# Shaping a minibinder for an F420-dependent oxidoreductase

Our target is a PPOX class oxidoreductase from Actinomycetes, a member of the F420-dependent TIGR03618 family. The site centres on an exposed strand, flanked by aromatic side chains and a positively charged patch.

Here is the target: MSQEYAPEASPPPRSLSDDELSQLLSGQRFGALATNKSSGHPHMSTVQYTWDPRQRVVRISTMAERLKVRQLHKDPRGALYVASDDFASYAVAEGEAELSPVTTDPGDEVGLELLAMQQHVDDPTTFLRQMADDRRLVIRLRVSQLYGTALSKPAG

And here is our 63-residue starting binder: MIRIRFYPEKNNVRIRIYPDGASFEEVMRILKELYKRYPNFISVEQMDDGYYEAIILKDSLRR

The predicted pose of the binder on its target:
Amino acid sequence: MSQEYAPEASPPPRSLSDDELSQLLSGQRFGALATNKSSGHPHMSTVQYTWDPRQRVVRISTMAERLKVRQLHKDPRGALYVASDDFASYAVAEGEAELSPVTTDPGDEVGLELLAMQQHVDDPTTFLRQMADDRRLVIRLRVSQLYGTALSKPAG
Amino acid sequence: MIRIRFYPEKNNVRIRIYPDGASFEEVMRILKELYKRYPNFISVEQMDDGYYEAIILKDSLRR
């Protein structure tokens, strides 16, 4: 009698379209950022991000002293992995990062970019001061490629 | 067991999440629950020794 692994019961994964990949990025807030270590191995860390589907930019608020910032300064190539809530689909945003200057004065261009990344801020003045006190900047990952797949719904 | 610690600061609250063996999926579910409850997350970053740090404006905590 035949074996029980039954590959035909698991339909193959489906490649997601550019619109589906972009919608997945828009619907999530956390992903794994891959940056490059001097050894050539990837560094991976979970980050909060925003996605601008029109400009195709992933933005990440971070502090200037973070390791990922030094890594991107040396090698701007990066990627963000984002999974759906059930982990049955994923998107990868691949590109090159630009690092903004550190925000230093509340209301400077970088501070306003950080503010625009928020859905709602009750006290923008306090927010902008906190960004400067933190010595924050924006990682702008300029995305050149989106890719990813979805798994079929498991048979019940 | 996941440990969550709150560190109030002048204008924000710093939340540190220590996975302590919990799966990536379990940590992501906690982060998403916190994000729904406190939508003014300034940032979330995973630190080099593995814990997660979320920073939230205090104004969102009064809601």

The binder pairs its third strand with the target's strand at T46 and Q48, and lays its first helix across target F30 and F87. Every structure and every change in binding we discuss is computed, not measured. Each mutant is made from the best design so far, which we call the template.

## 1. N11D, L31F and K32R

In the binder, loop residue N11 touches target T126. On the first helix, L31 and K32 rest against target F30, and K32 also bonds to target Q28 and D85.

With these mutations, the binder appears to bind far less tightly in the prediction. No reliable pose emerges, so we cannot assign blame. We keep the starting design.

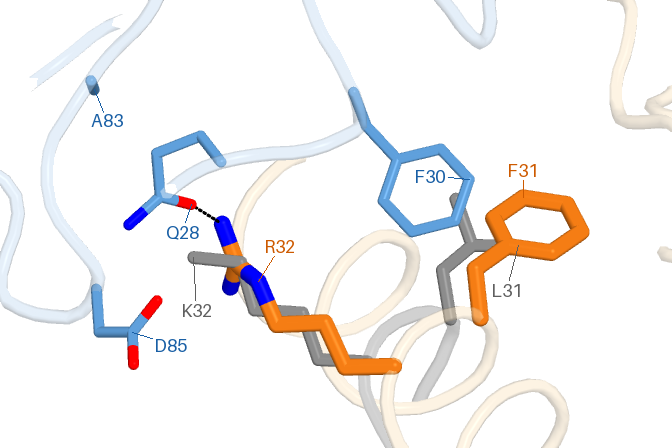
K32R and L31F near target Q28, F30 and D85, with old side chains gray, new ones orange and target residues blue. Each close-up shows one of several predicted models, with close polar atoms joined by dashes; only those that persist from model to model count as bonds in the text.

## 2. K32R and S60D

Binder K32 forms a salt bridge with target D85, while loop residue S60 has no lasting partner.

With K32R and S60D, the binder is expected to bind less tightly, and the template stays. Arginine preserves the lysine's contacts, but the new aspartate lies near target D122. Repulsion between those negative charges is a plausible cause.

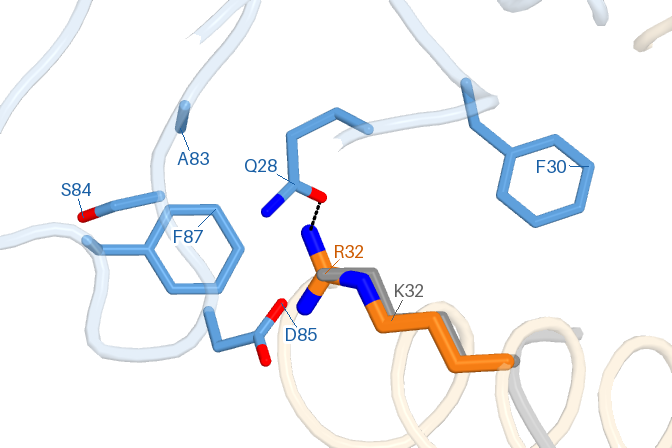
K32R among target Q28, F30, D85 and F87.

## 3. E25W and E45R

Now consider two binder glutamates. E25, on the first helix, touches target F87. E45, on the third strand, hydrogen-bonds to target T62 and forms salt bridges with target R66 and K68.

If we make both mutations, the binder is predicted to bind much less strongly, and its placement becomes uncertain. Reversing a charge beside two positive residues is a likely problem, though the tryptophan may contribute.

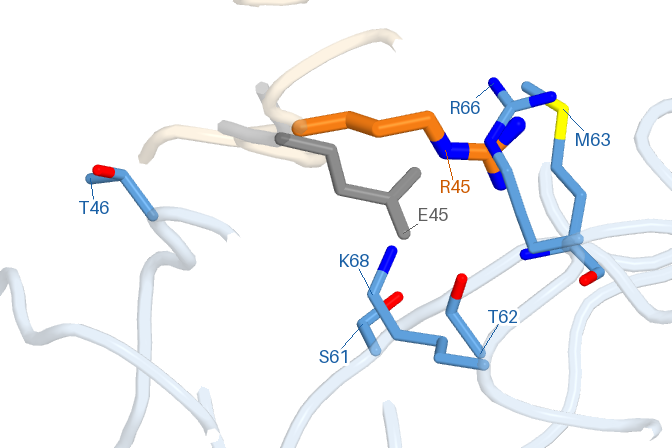
E45R laid onto the template's pose, near target T62, R66 and K68.

## 4. Y35H, S43A and Q46E

Binder Y35, on the first helix, lies against target R29 and F30. On the third strand, S43 hydrogen-bonds to target R136, and Q46 to target T46.

Once these mutations are made, the modelled interaction is severely undermined. All three alter hydrogen-bonding side chains, but without a trustworthy pose we cannot tell which matters.

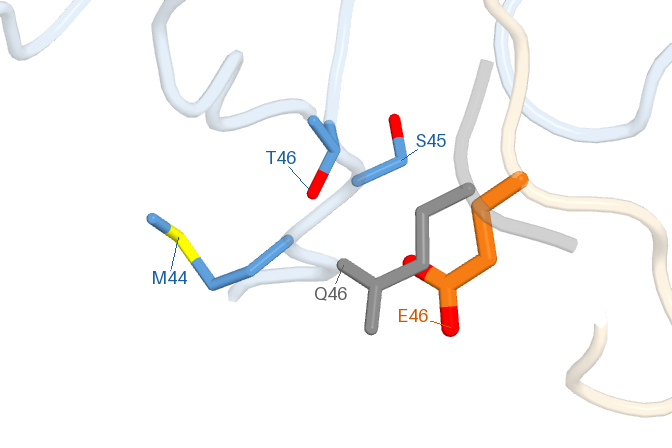
Q46E beside target M44, S45 and T46.

## 5. D48G, E53D and I55Q

Binder loop residue D48 grazes target H43 and L67. On the fourth strand, E53 pairs with target R66, and I55 brushes target M63 and R136.

The computed effect on binding is detrimental. The new glutamine hydrogen-bonds to target D134 and R136, but neither the glycine nor the aspartate holds a contact. Aspartate may simply be too short to reach target R66.

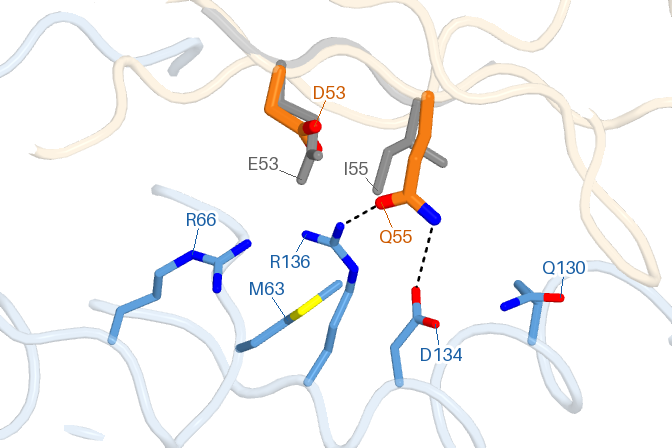
I55Q and E53D with target R66, D134 and R136.

## 6. N11K, N40I and E45Q

In the binder's loops, N11 touches target T126 and N40 hydrogen-bonds to the backbone of target H120. Binder E45 faces the positive patch.

Going by the prediction, this combination probably impairs binding greatly, and it yields no dependable pose. Glutamine keeps glutamate's shape without its charge, so lost salt bridges are one possible explanation.

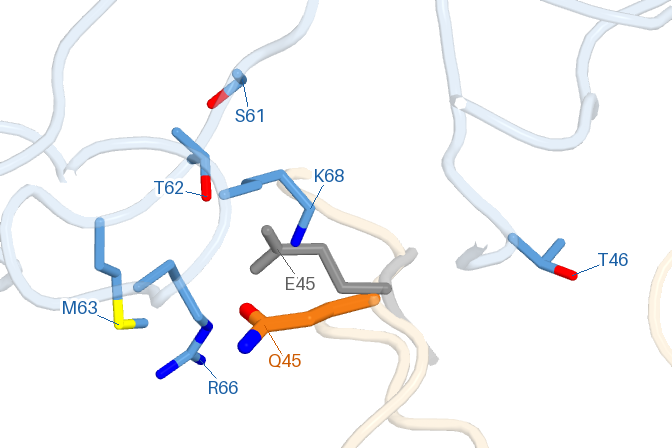
E45Q laid onto the template's pose, beside target T62, R66 and K68.

## 7. L31F and K32R

We return to the two helix neighbours that cover target F30, this time leaving binder N11 alone.

With this pair, the modelled binder appears to bind far less tightly and cannot be placed reliably. Since mutant 2 keeps its pose with K32R, suspicion falls on L31F, whose rigid ring may fit less well than leucine.

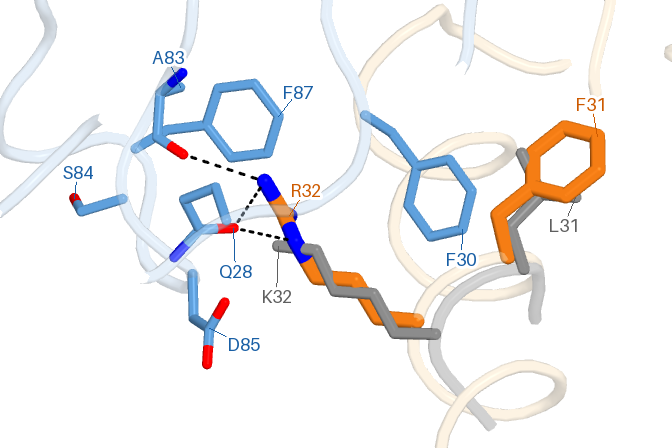
K32R and L31F with target Q28, F30, D85 and F87.

## 8. R14K, Y35W and I42M

Binder R14, on the second strand, skims target M63. Y35 hydrogen-bonds to target R29, and I42, on the third strand, sits against target M131 and R136.

With these mutations, the binder is expected to bind much less tightly. Tryptophan keeps the tyrosine's packing but loses its hydrogen bond, while methionine leaves target R136 for F127 and Q130, retaining M131. Either change could be costly.

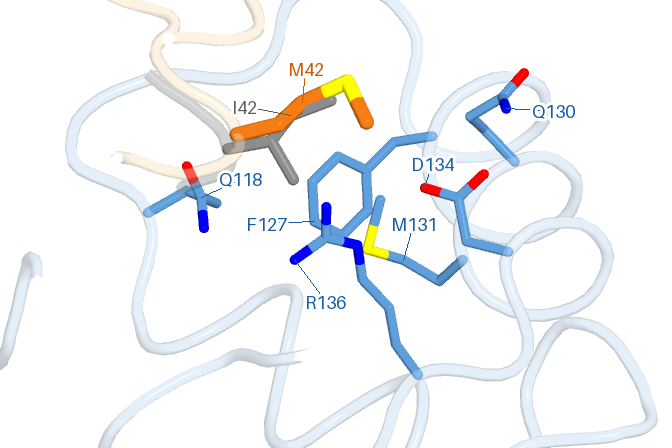
I42M among target F127, Q130, M131 and R136.

## 9. D48Q, L57M and D59H

Two binder loop aspartates lie at the rim, D48 near target L67 and D59 near target D122 and D123. L57, on the fourth strand, touches target F127.

If we make these mutations, the binder is predicted to bind more strongly, so all three enter the template. Glutamine now rests on target L67, methionine spans target T126 and F127, and histidine grazes target D122. Broader packing and less charge repulsion may both help, though we cannot separate them.

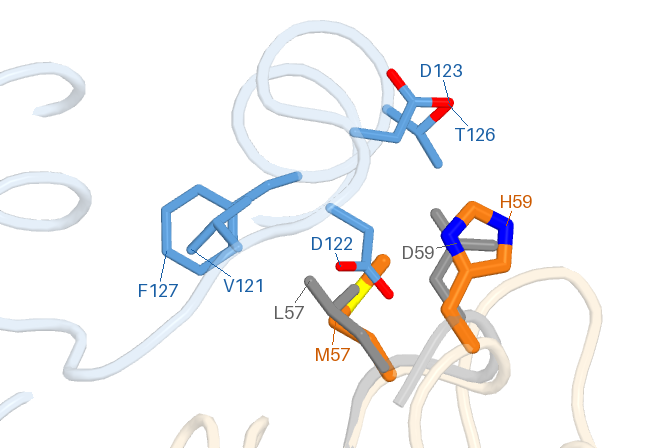
L57M and D59H near target D122, T126 and F127.

## 10. M28I and K32R

On the new template's first helix, M28 touches target T46, and K32 meets target Q28, F30 and D85.

Once both mutations are made, the predicted interaction is strengthened, and we carry them forward. Both new side chains lean on target F87. The arginine retains target Q28 and F30 and trades the salt bridge for hydrogen bonds to the backbone of target A83, S84 and D85. Binder R29 joins in, reaching target F87 and the D85 backbone.

Arginine's several hydrogen-bond donors suit such exposed backbone. Given its earlier showings, however, any benefit may depend on the surrounding mutations.

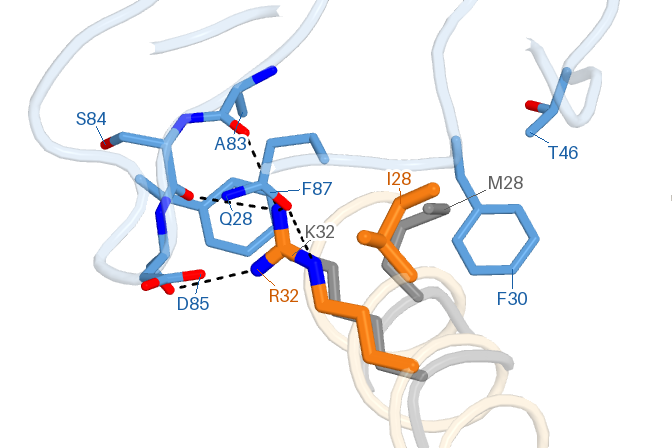
K32R and M28I with target F30, A83, S84, D85 and F87.

## 11. E25K and I55V

Binder E25 lies against target F87, while I55 only just reaches target R136.

According to the model, these mutations probably impair binding severely. Both positions keep their contacts, yet binder R29 lets go of target D85 and F87. Perhaps E25, one helical turn away, normally steadies that arginine. The contacts do not reveal what valine contributes.

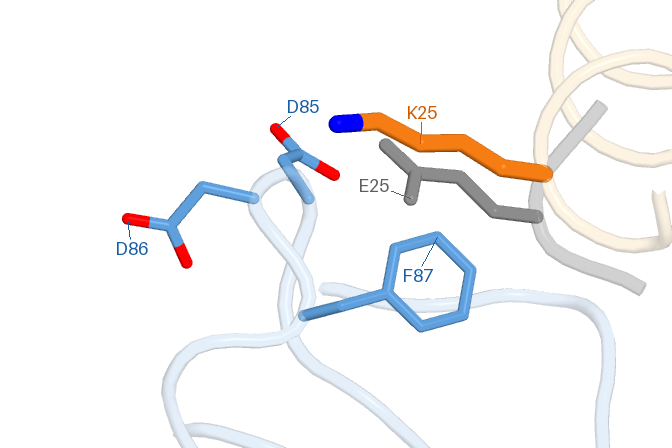
E25K beside target D85, D86 and F87.

## 12. Q46E and M47A

On the binder's third strand, Q46 fits against target S45 and T46, and M47 against target R66.

With these mutations, the binder appears to bind far less tightly in the model. The backbone pairing survives, but glutamate loses the packing and side-chain hydrogen bond with target T46, and alanine scarcely reaches target R66. Strand pairing seems to need side-chain support.

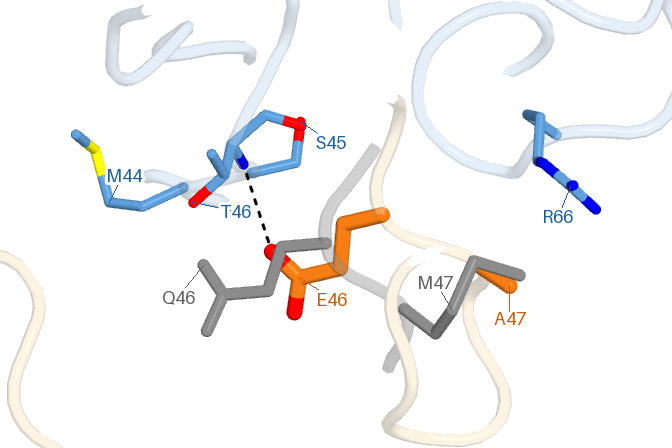
Q46E and M47A with target S45, T46 and R66.

## 13. V27K and L31F

Both positions belong to the binder's first helix. V27 has no regular target partner, and L31 touches target F30.

With this pair, the binder is expected to bind much less tightly. Phenylalanine reaches target T46 as well as F30, but hydrogen bonds to target D85 and Q118 are lost elsewhere. The larger ring may shift the binder, or the lysine, which finds no target partner, may disturb the fold.

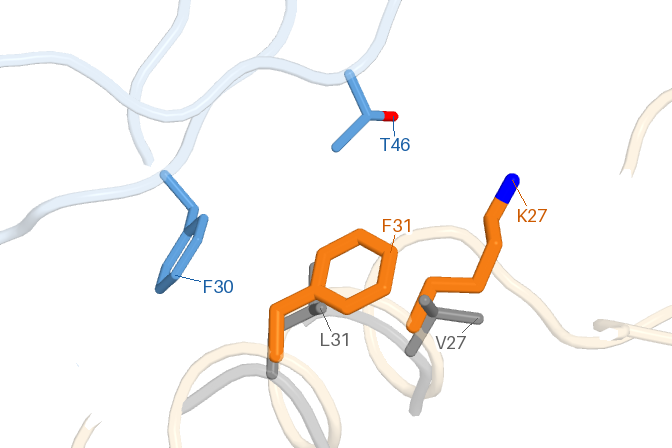
L31F and V27K with target F30 and T46.

## 14. R14K, E25R and Y35H

In this template, binder R14 makes no lasting contact, E25 touches target F87, and Y35 hydrogen-bonds to target R29.

If we introduce all three mutations, the binder is predicted to bind less strongly. Histidine still lies against target R29 and F30 but lacks the hydrogen bond. The new arginine touches target F87, while the binder's own R29 disengages, as in mutant 11. Both losses plausibly matter.

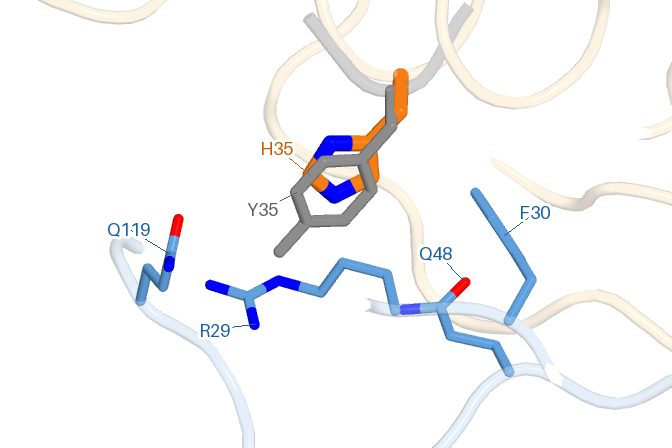
Y35H near target R29, F30, Q48 and Q119.

## 15. N12T, F41N and R62H

Binder N12, on the second strand, brushes target Q130, and loop residue R62 brushes target H120. Binder F41, also in a loop, rests on target F30 and bonds through its backbone to target Q118.

The predicted effect is strongly detrimental, with no reliable placement. Losing the aromatic ring is the natural suspect, although this mutant does not isolate it.

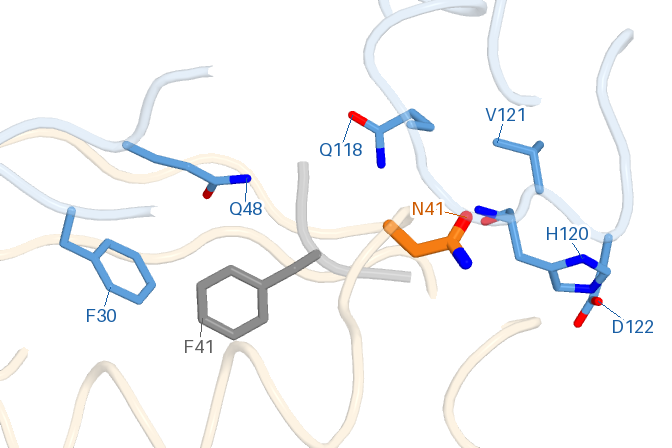
F41N laid onto the template's pose, near target F30, Q48 and Q118.

## 16. L31F and M47A

Here we enlarge binder L31, which touches target F30, and shorten binder M47, which touches target R66.

Together they probably impair binding greatly, the prediction says, and no convincing pose emerges. Every mutant carrying L31F has fared badly, suggesting a poor fit, but lost methionine packing could contribute too.

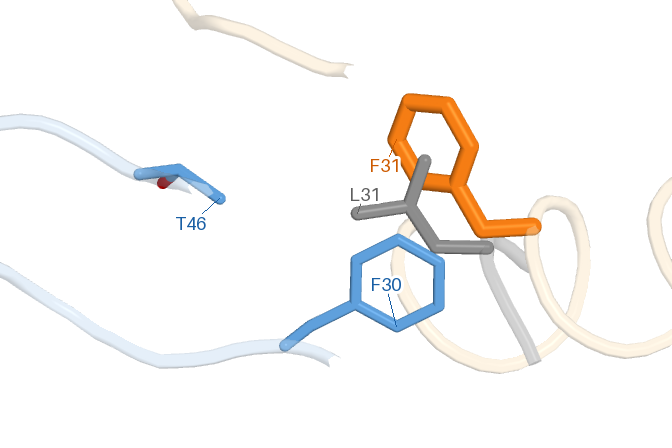
L31F beside target F30 and T46.

## 17. R29K and E45F

Binder R29, on the first helix, contacts target D85 and F87, while binder E45 pairs with target R66 and K68.

With these mutations, the modelled binder appears to bind far less tightly, and its position is unresolved. Like arginine and glutamine before it, phenylalanine removes the negative charge at position 45, which is a likely common cause.

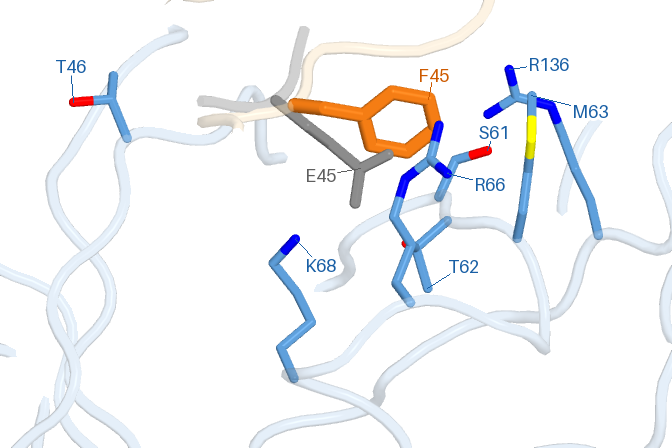
E45F laid onto the template's pose, near target T62, R66 and K68.

## 18. E25K and Q46E

This mutant combines two familiar mutations, at binder E25 beside target F87 and binder Q46 beside target T46.

With both, the binder is expected to bind less tightly. Glutamate keeps the glutamine's contacts this time, and lysine still touches target F87, but binder R29 disengages again, which points toward E25K. The loss is milder than in mutants 11 and 12, suggesting that I55V and M47A carry costs of their own.

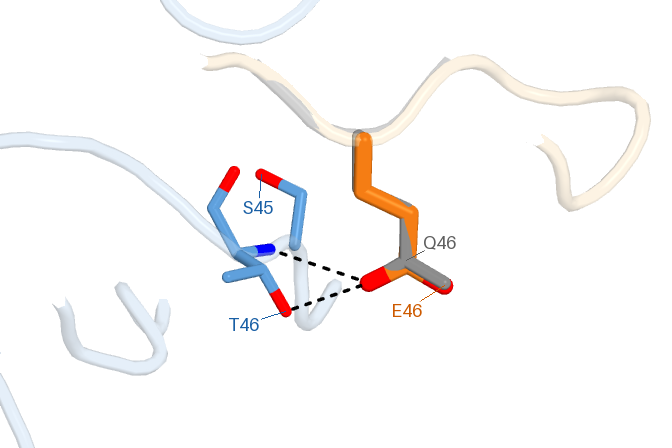
Q46E against target S45 and T46.

## 19. E25R and I28K

Binder E25 and I28 sit a helical turn apart, both against target F87.

If we make these mutations, the binder is predicted to bind much less strongly. The new arginine stays on target F87, and lysine gains hydrogen bonds to target Q28 and A83 and a salt bridge with target D85. However, binder R32 loses its bond to target Q28, and binder R29 disengages. The crowded positive side chains may be competing for partners.

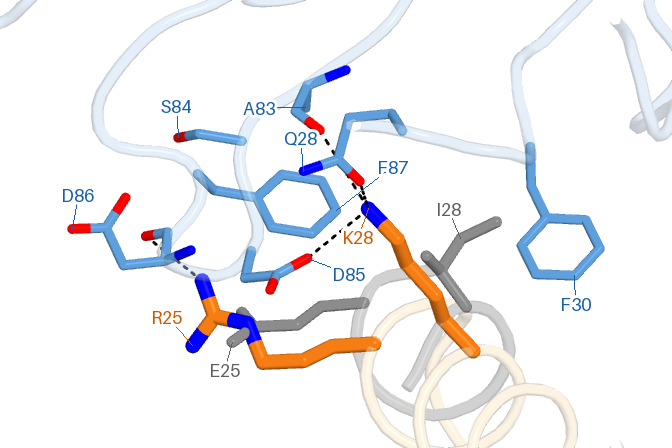
I28K and E25R with target Q28, A83, D85 and F87.

## What this target wants

The best predicted design is mutant 10, carrying M28I, K32R, D48Q, L57M and D59H: MIRIRFYPEKNNVRIRIYPDGASFEEVIRILRELYKRYPNFISVEQMQDGYYEAIIMKHSLRR

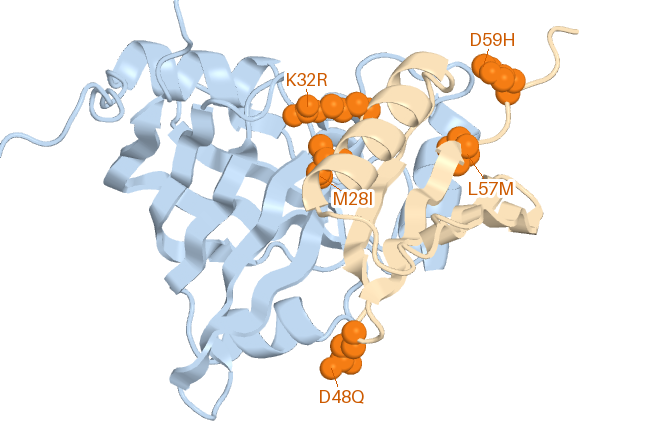
The final complex, with the target pale blue, the binder pale orange and side chains that differ from the start as orange spheres.

Because mutations always come in groups here, preferences at single positions remain inferences. The predictions favor a binder strand that pairs through V44 and Q46 with target Q48 and T46. Along it, they favor a negative charge at position 45, facing target R66 and K68, and a long packing side chain at 47.

Around target F30 and F87, they favor aliphatic binder residues at 28 and 31, phenylalanine at 41, a hydrogen-bonding tyrosine at 35, and arginines at 29 and 32 that reach the target's backbone. At the rim, they favor methionine at 57 together with replacing the aspartates at 48 and 59.

They argue against positive charge at binder positions 25 and 28, phenylalanine at 31, removing the charge at 45, and placing an acid near target D122. They also caution against gaining a new contact at the expense of those around it.